The binder covers a short helix on its target and the loop that follows, along with a neighboring strand and a second loop. This surface mixes exposed hydrophobic side chains, charged residues and accessible backbone. The target is a HipA N-terminal subdomain 1 domain-containing protein from Marinobacter, and the binder is an antibody Fv.

Target sequence: MKALVKMNRIVAGTLRRQGSKVTFEYDKDYLTLGQPALSKSLPLRPEPYESEGLPAYFSGLVSEGWLKRVQSREQRIDSDDDFALLVHNGGDLPGAITIELLDLS

Starting design: VH: EVQLVQSGAEVKKPGASVKVSCKASGYDFNTLELHWVRQAPGQGLEWIGYINLILRETTYRRKFQGRVTMTADTSTSTVYMELSSLRSEDTAVYYCARLGFGPSYLSLEYWGQGTLVTVSS VL: DVQVTQSPSSLSASVGDRVTITCRSSQSVKKFYGLKGLSWYLHKPGKAPQLLIYEVSSRASGVPDRFSGSGSGTDFTLTISSLQPEDFATYYCQQYDNFRFTFGQGTKVEIK

Folding the sequences together gives this model.
């Protein structure tokens, strides 16, 4: 799965999942424009971030409680699949961030 | 609050070099990029180039390539612009500036106070 | 290289007048991440330039609503609906094109 991460309608970077590995990479233009880091845990850098599962910043954007259960059931996504829940619901996030699913591969 | 504070006025002779500093504050140092713009007497604004500390990249307007060098000191959040082989035509007010955040990111929203560089024999 | 030309180069006006300044680019203004890189600045002697308009028509923070921008393609305008004493200045348009910044030559607005 691959998704664009936007901050204030600007592409900040790309979020990818391949197997159990999740990567986040800042967009080169975002770095060149000197835009704010998404989080103090994701400082601006050109090198990708790699983790097992979602980085903490993105994990914190996933719905919880009854809303997570509704999303999981209606979209037929495992309630433990935080990556899939995030990218399928990235248009309804609080604040200036949006996440747009690009492909399912 | 974003602030850009520049070094003081300079008087130079033709053929010398000048190094103007711009200290940035009021935002995350990890977003440090700065542009330089000048205005000669009776002239308009003229973009010189920019430096980006994250990508370690510089871009100069063709007119200035070979005469301008932009560097930075990360420990002081300060960018320097050095212009060499000065001529009387280089007499100008030199501004540092940075892009806006969010939807104004294609525009120079924050400006230093300017540094007058006078080149005279 | 992009070239940007403003018209007029100068004008004389009275307080309360409607002022229109035009900006013409040698190349169509492109979008970068959905935003057009066309901006307007105010500049007074002894002061730093001030951003007035970004993305063709959006007012920067603290800019009065008498300032408006419009246009598309290669032709853009800045309008001051009712000129105030503090508006006598030189105005610049600027085009962003892939990390290069080109200013127009400026338009000086003087008191009549």
């Amino acid at each position: 799965m691959k998704a664009l991460v936007k901050m204030n309608r600007i592409v900040a970077g790309t979020l990818r999942r391949q197997g159990s590995k999740v990567t986040f990479e800042y967009d080169k233009d975002y770095l060149t424009l000197g835009q704010p880091a998404l989080s103090k845990s994701l400082p601006l850098r050109p090198e990708p971030y790699e983790s097992e599962g979602l980085p903490a910043y993105f994990s914190g954007l996933v719905s919880e409680g009854w809303l997570k259960r509704v999303q999981s059931r209606e979209q037929r996504i495992d309630s433990d699949d935080d990556f899939a829940l995030l990218v399928h619901n990235g248009g309804d996030l609080p604040g200036a961030i949006t996440i747009e699913l690009l492909d399912l591969s | 609050e974003v602030q850009l504070v520049q070094s003081g006025a300079e008087v130079k002779k033709p053929g010398a070099s000048v190094k103007v500093s711009c200290k940035a504050s009021g935002y995350d140092f990890n977003t440090l990029e700065l542009h330089w713009v000048r205005q000669a007497p009776g002239q308009g604004l003229e973009w010189i180039g920019y430096i980006n500390l994250i990508l370690r990249e510089t871009t100069y307007r063709r007119k200035f390539q070979g005469r301008v060098t932009m560097t930075a000191d990360t420990s002081t959040s300060t960018v320097y612009m050095e212009l060499s082989s000065l001529r009387s035509e280089d007499t100008a007010v030199y501004y540092c500036a940075r892009l806006g955040f969010g939807p104004s990111y294609l525009s120079l929203e924050y400006w230093g106070q300017g540094t007058l560089v006078t080149v005279s024999s | 290289d992009v070239q940007v030309t403003q018209s007029p180069s100068s004008l004389s006006a009275s307080v309360g007048d409607r002022v229109t300044i035009t900006c013409r680019s040698s190349q169509s203004v492109k979008k970068f991440y959905g935003l057009k890189g066309l901006s307007w600045y105010l500049h007074k002697p002894g002061k730093a330039p001030q951003l007035l308009i970004y993305e063709v028509s959006s007012r920067a923070s603290g800019v009065p609503d008498r300032f408006s921008g419009s246009g598309s393609g290669t032709d853009f305008t800045l309008t001051i609906s009712s000129l105030q004493p503090e508006d006598f200045a030189t105005y610049y348009c600027q085009q962003y094109d892939n990390f290069r910044f080109t200013f127009g030559q400026g338009t000086k607005v003087e008191i009549k």

All structures and binding changes here are computational predictions, not experimental observations. Numbering runs sequentially along each chain; binder residues are marked VH or VL, and unmarked residues belong to the target. Each candidate is made from, and compared with, the parent, meaning the best design so far.

## Candidate 1

VL F99, in CDR-L3, rests against D29, T32 and L33 on the helix. What does VL F99→N do?

Predicted binding is about the same, and the parent stays. Asparagine only grazes T32, while VH Y50 gains a hydrogen bond to the T32 backbone, which may offset the lost packing.

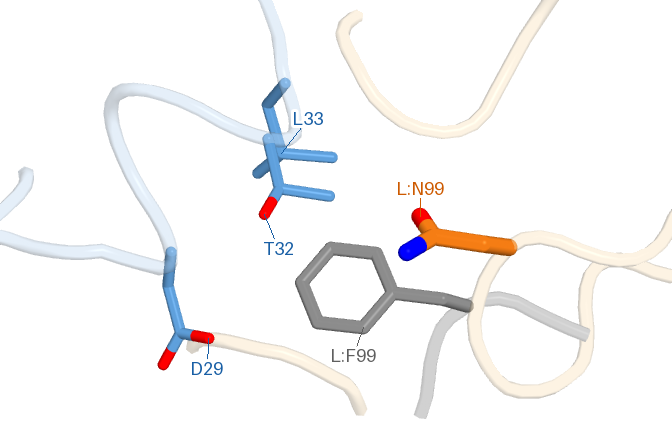
VL F99→N, with the old side chain gray, the new one orange, and target D29, T32 and L33 blue. Dashes in these pictures mark polar contacts in a single prediction; the text goes by what most predictions agree on, which may be fewer bonds.

## Candidate 2

In CDR-L1, VL Y33 lies against D29 and hydrogen-bonds to it. How does VL Y33→M fare?

It comes out ahead in the prediction and becomes the parent. Methionine touches I10 and D29, and neighboring VL F32 now meets D29 and L33. A flexible side chain may let the loop settle closer.

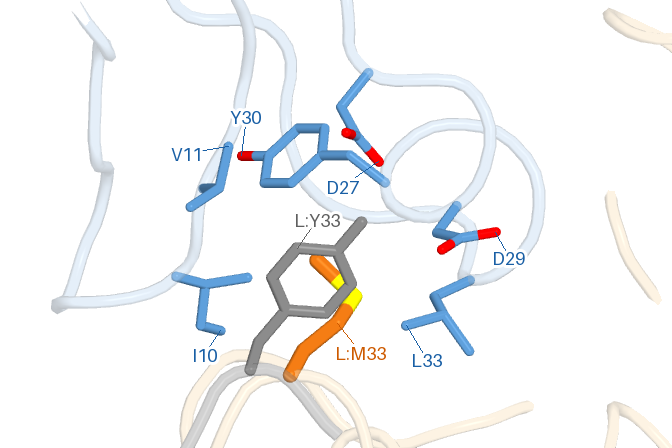
VL Y33→M near target I10, D27, D29 and L33.

## Candidate 3

VH E57, in CDR-H2, forms a salt bridge with K28. What follows from VH E57→N?

The predicted effect is negative, so glutamate stays. The position of the asparagine is uncertain, but a neutral amide cannot form the salt bridge, which plausibly explains the loss.

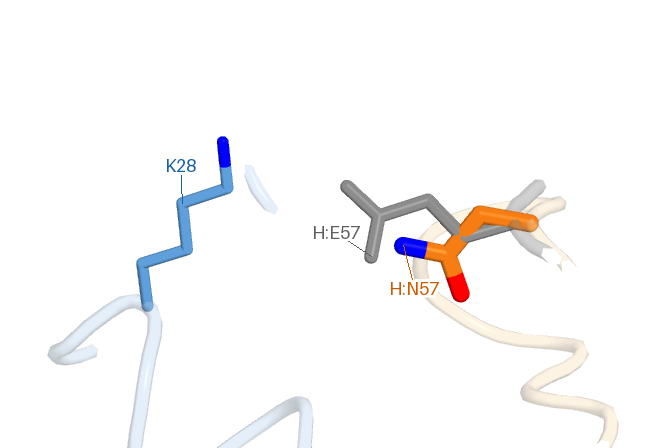
VH E57→N beside target K28.

## Candidate 4

VH L99, in CDR-H3, contacts L33. Does VH L99→Y make a difference?

The prediction hardly moves, and the parent is kept. Tyrosine touches the same leucine, so its ring and hydroxyl apparently add little.

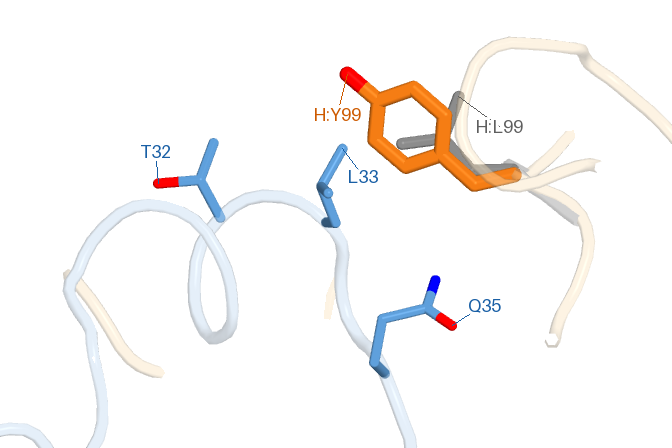
VH L99→Y with target T32, L33 and Q35.

## Candidate 5

VL M33 sits against I10 and D29. What happens with VL M33→R?

This candidate is predicted to bind better and is carried forward. Arginine gives up I10 but stays against D29 and forms salt bridges with both D27 and D29. Its positive charge probably suits this acidic pair at the start of the helix better than methionine or tyrosine does.

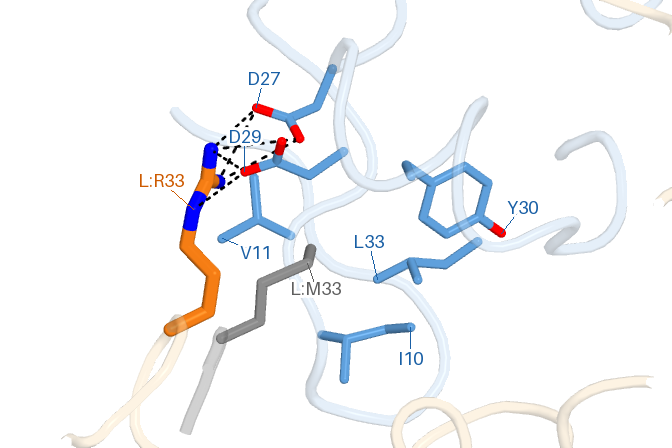
VL M33→R near target I10, D27, D29 and L33.

## Candidate 6

VH Y105, in CDR-H3, spans I10, L33 and Q35. How does VH Y105→M compare?

The two are about level in the prediction, so the parent stands. Methionine covers the same residues. Elsewhere, VH L106 reaches L33 and VL L35 reaches I10, while VH T31 leaves G34; these shifts may roughly cancel.

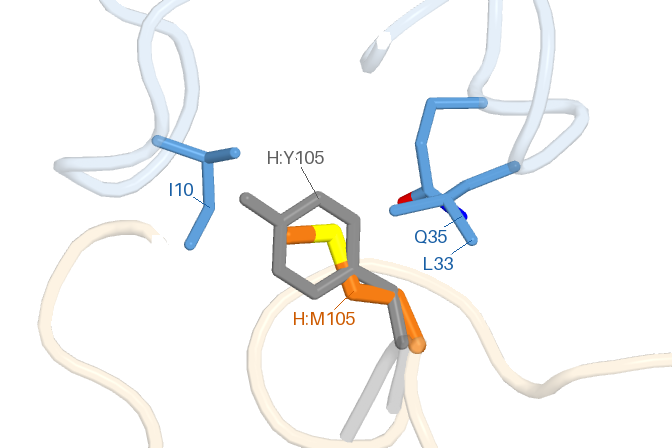
VH Y105→M with target I10, L33 and Q35.

## Candidate 7

VH E33, in CDR-H1, touches G34 just past the helix. What comes of VH E33→I?

No clear change is predicted, and the mutation is set aside. Isoleucine contacts T32, L33 and G34, and VH L55 trades T32 for P46. However, VH N52 loses its hydrogen bond to the T32 backbone, and VH T31 leaves G34. The wider packing seems to come at its neighbors' expense.

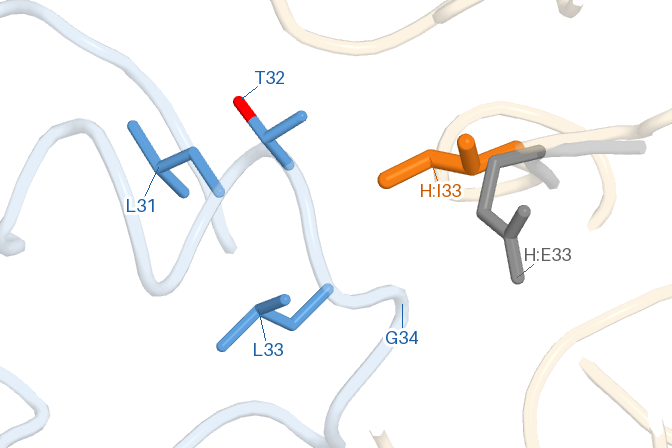
VH E33→I beside target L31, T32, L33 and G34.

## Candidate 8

The parent still has VH E33 against G34. What about VH E33→V?

The result is a predicted gain, making this the new parent. Valine keeps the G34 contact, VH L55 adds P46 and VH L106 adds L33, although VH T31 leaves G34 and the salt bridge from VH E57 to K28 disappears. A compact, uncharged residue may fit the helix end without disturbing VH N52 as isoleucine does.

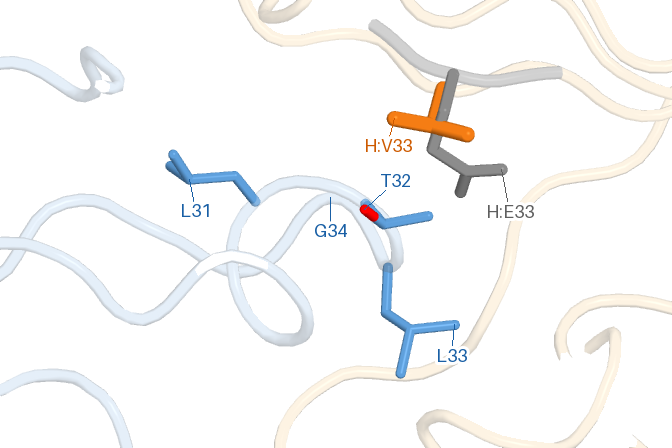
VH E33→V beside target L31, T32, L33 and G34.

## Candidate 9

VH V33 touches G34, and VH Y105 covers I10, L33 and Q35. What is the effect of VH V33→T/VH Y105→A?

Predicted binding is essentially unchanged, and neither mutation is kept. Threonine hydrogen-bonds to the T32 backbone, while alanine only brushes the tyrosine's former partners. Nearby contacts shift too: VL L35 gains I10, for example, and VL F32 loses L33. Gains may balance losses, but the two mutations' effects cannot be separated.

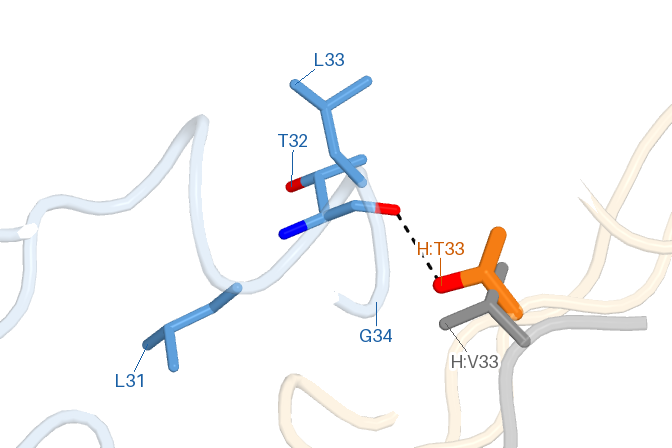
VH V33→T beside target L31, T32, L33 and G34.

## Candidate 10

VL F99 still lies across D29, T32 and L33. Where does VL F99→K rank?

It roughly ties in the prediction, leaving the parent in place. Lysine contacts only T32, with no salt bridge to D29. VL Y96 picks up L33, perhaps making up for the missing ring.

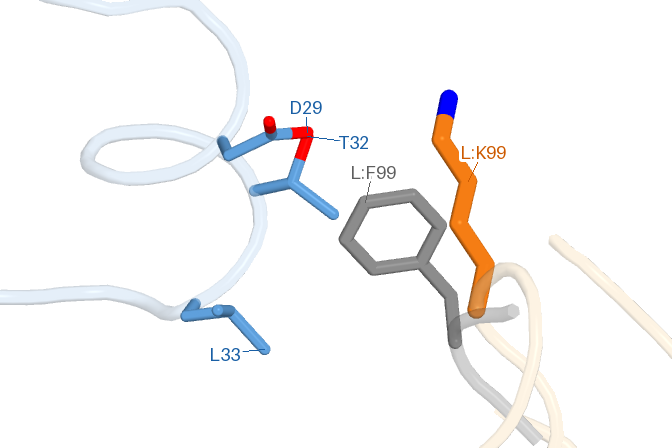
VL F99→K with target D29, T32 and L33.

## Candidate 11

VH L55, in CDR-H2, nestles against L31, T32 and P46. How does VH L55→V perform?

It is expected to be a weaker binder, so leucine stays. Valine retains only L31 and is probably too short to bridge the helix and the loop carrying P46.

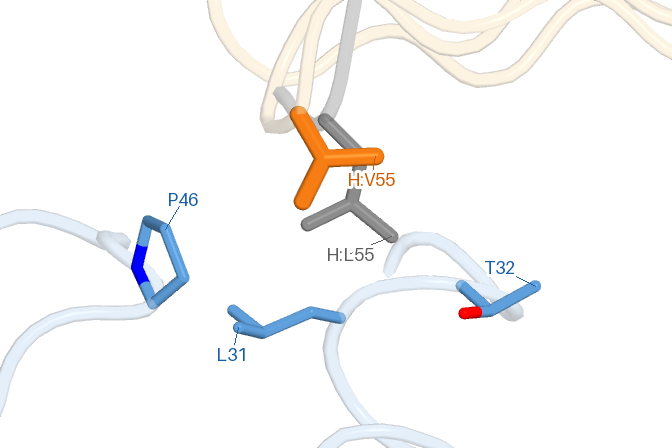
VH L55→V with target L31, T32 and P46.

## Candidate 12

In CDR-H3, VH Y105 contacts I10, L33 and Q35, whereas VH L108 has no lasting contact with the target. What does VH Y105→M/VH L108→F bring?

The predicted effect is positive, and both mutations pass into the parent. Methionine keeps the tyrosine's partners, and phenylalanine finds no consistent one. VL R33 gains packing against D29, while VH P103 leaves R9. These contacts do not readily explain the gain. The methionine alone is neutral in an earlier parent, so phenylalanine may help by shaping the loop, but the credit belongs to the pair.

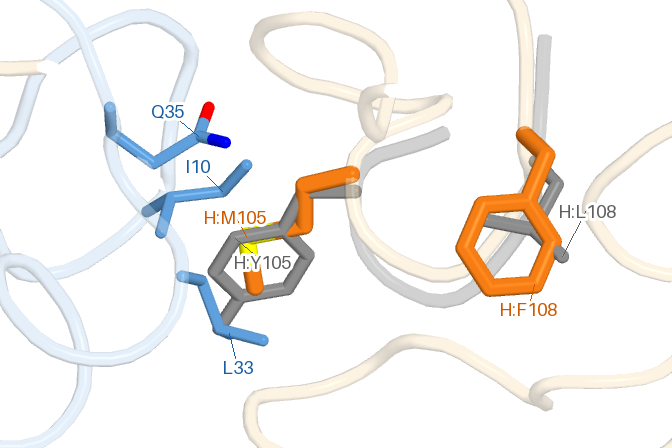
VH Y105→M/VH L108→F with target I10, L33 and Q35.

## Candidate 13

VL F32, in CDR-L1, leans on D29 and L33. What results from VL F32→R?

The candidate is predicted to bind about as well as the parent, which is retained. This arginine does not settle on the target, though VL L35 gains contact with I10. Positive charge near the acidic pair seems to help only when suitably placed.

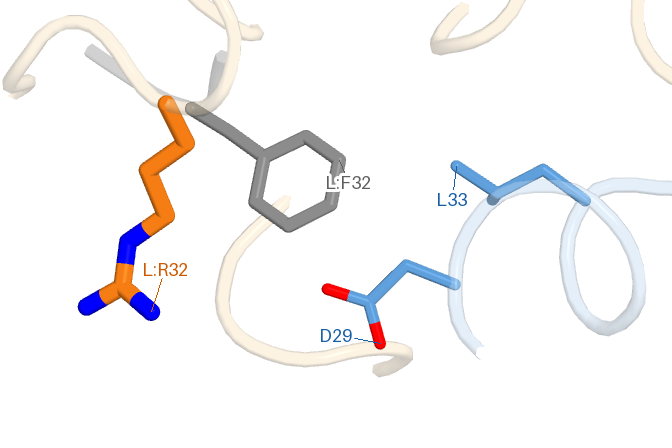
VL F32→R with target D29 and L33.

## Candidate 14

VH V33 rests on G34. How does VH V33→Y turn out?

It comes out behind in the prediction, and valine remains. Tyrosine contacts L33 and G34 and hydrogen-bonds to the T32 backbone, so contacts alone do not explain the loss. Its bulk may strain the fit at the helix end.

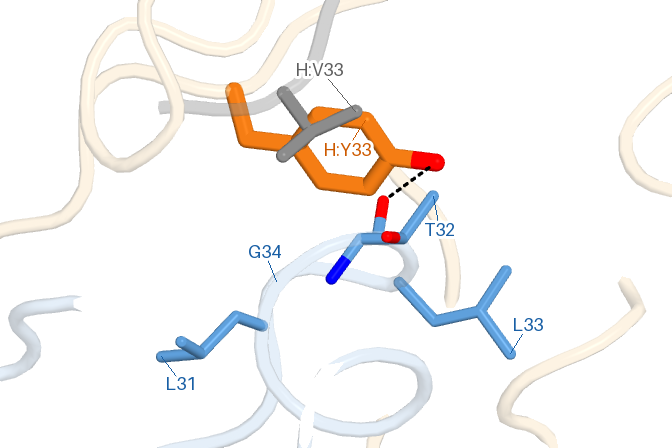
VH V33→Y beside target L31, T32, L33 and G34.

## Candidate 15

VH F101, in CDR-H3, lies against P36. What does VH F101→Y change?

The predicted effect is neutral, and the parent stays. Tyrosine keeps P36 and adds Q35, but VH R98 loses its hydrogen bond to the G34 backbone, possibly an even trade.

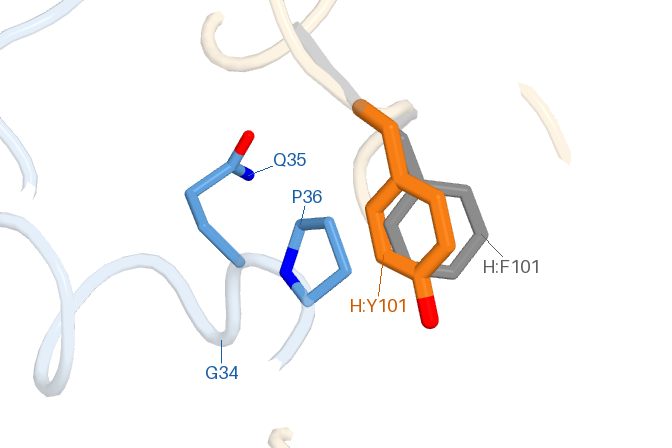
VH F101→Y with target G34, Q35 and P36.

## What the predictions favor

The best design is candidate 12, which is predicted to bind far better than the start, with moderate confidence in its modelled interface. Relative to the start, it carries VH E33→V/VH Y105→M/VH L108→F/VL Y33→R.

Final design: VH: EVQLVQSGAEVKKPGASVKVSCKASGYDFNTLVLHWVRQAPGQGLEWIGYINLILRETTYRRKFQGRVTMTADTSTSTVYMELSSLRSEDTAVYYCARLGFGPSMLSFEYWGQGTLVTVSS VL: DVQVTQSPSSLSASVGDRVTITCRSSQSVKKFRGLKGLSWYLHKPGKAPQLLIYEVSSRASGVPDRFSGSGSGTDFTLTISSLQPEDFATYYCQQYDNFRFTFGQGTKVEIK

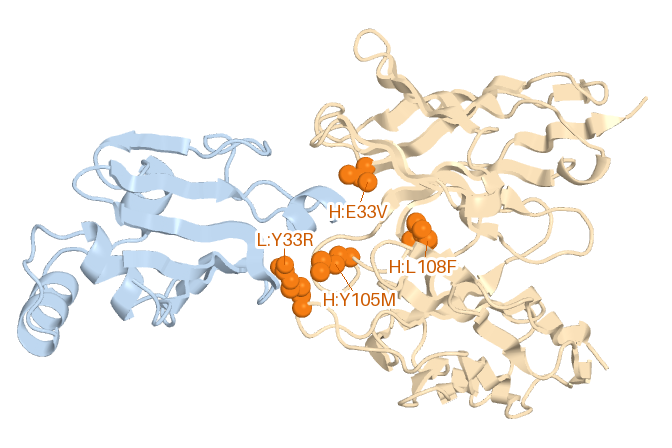
The final complex, with the target pale blue, the binder pale orange, and side chains that differ from the start as orange spheres.

The predictions favor arginine at VL 33 to pair with D27 and D29, a compact valine at VH 33 against G34, and a hydrophobic residue with leucine's reach at VH 55 to span L31, T32 and P46. They also favor VH M105, over I10, L33 and Q35, in combination with VH F108.

Hydrogen bonds hold the helix end and following loop in the model: VH N52 to the backbone of L31 and T32, VH Y27 and VH R98 to that of G34, and the backbone of VH G100 and VH G102 to Q35. No candidate mutates these binder residues, so their importance is inferred. The packing positions VL 32, VL 99, VH 99 and VH 101 tolerate the substitutions tried.

The predictions argue against a bulky ring at VH 33, a shorter side chain at VH 55, and removing the charge of VH E57 while it pairs with K28.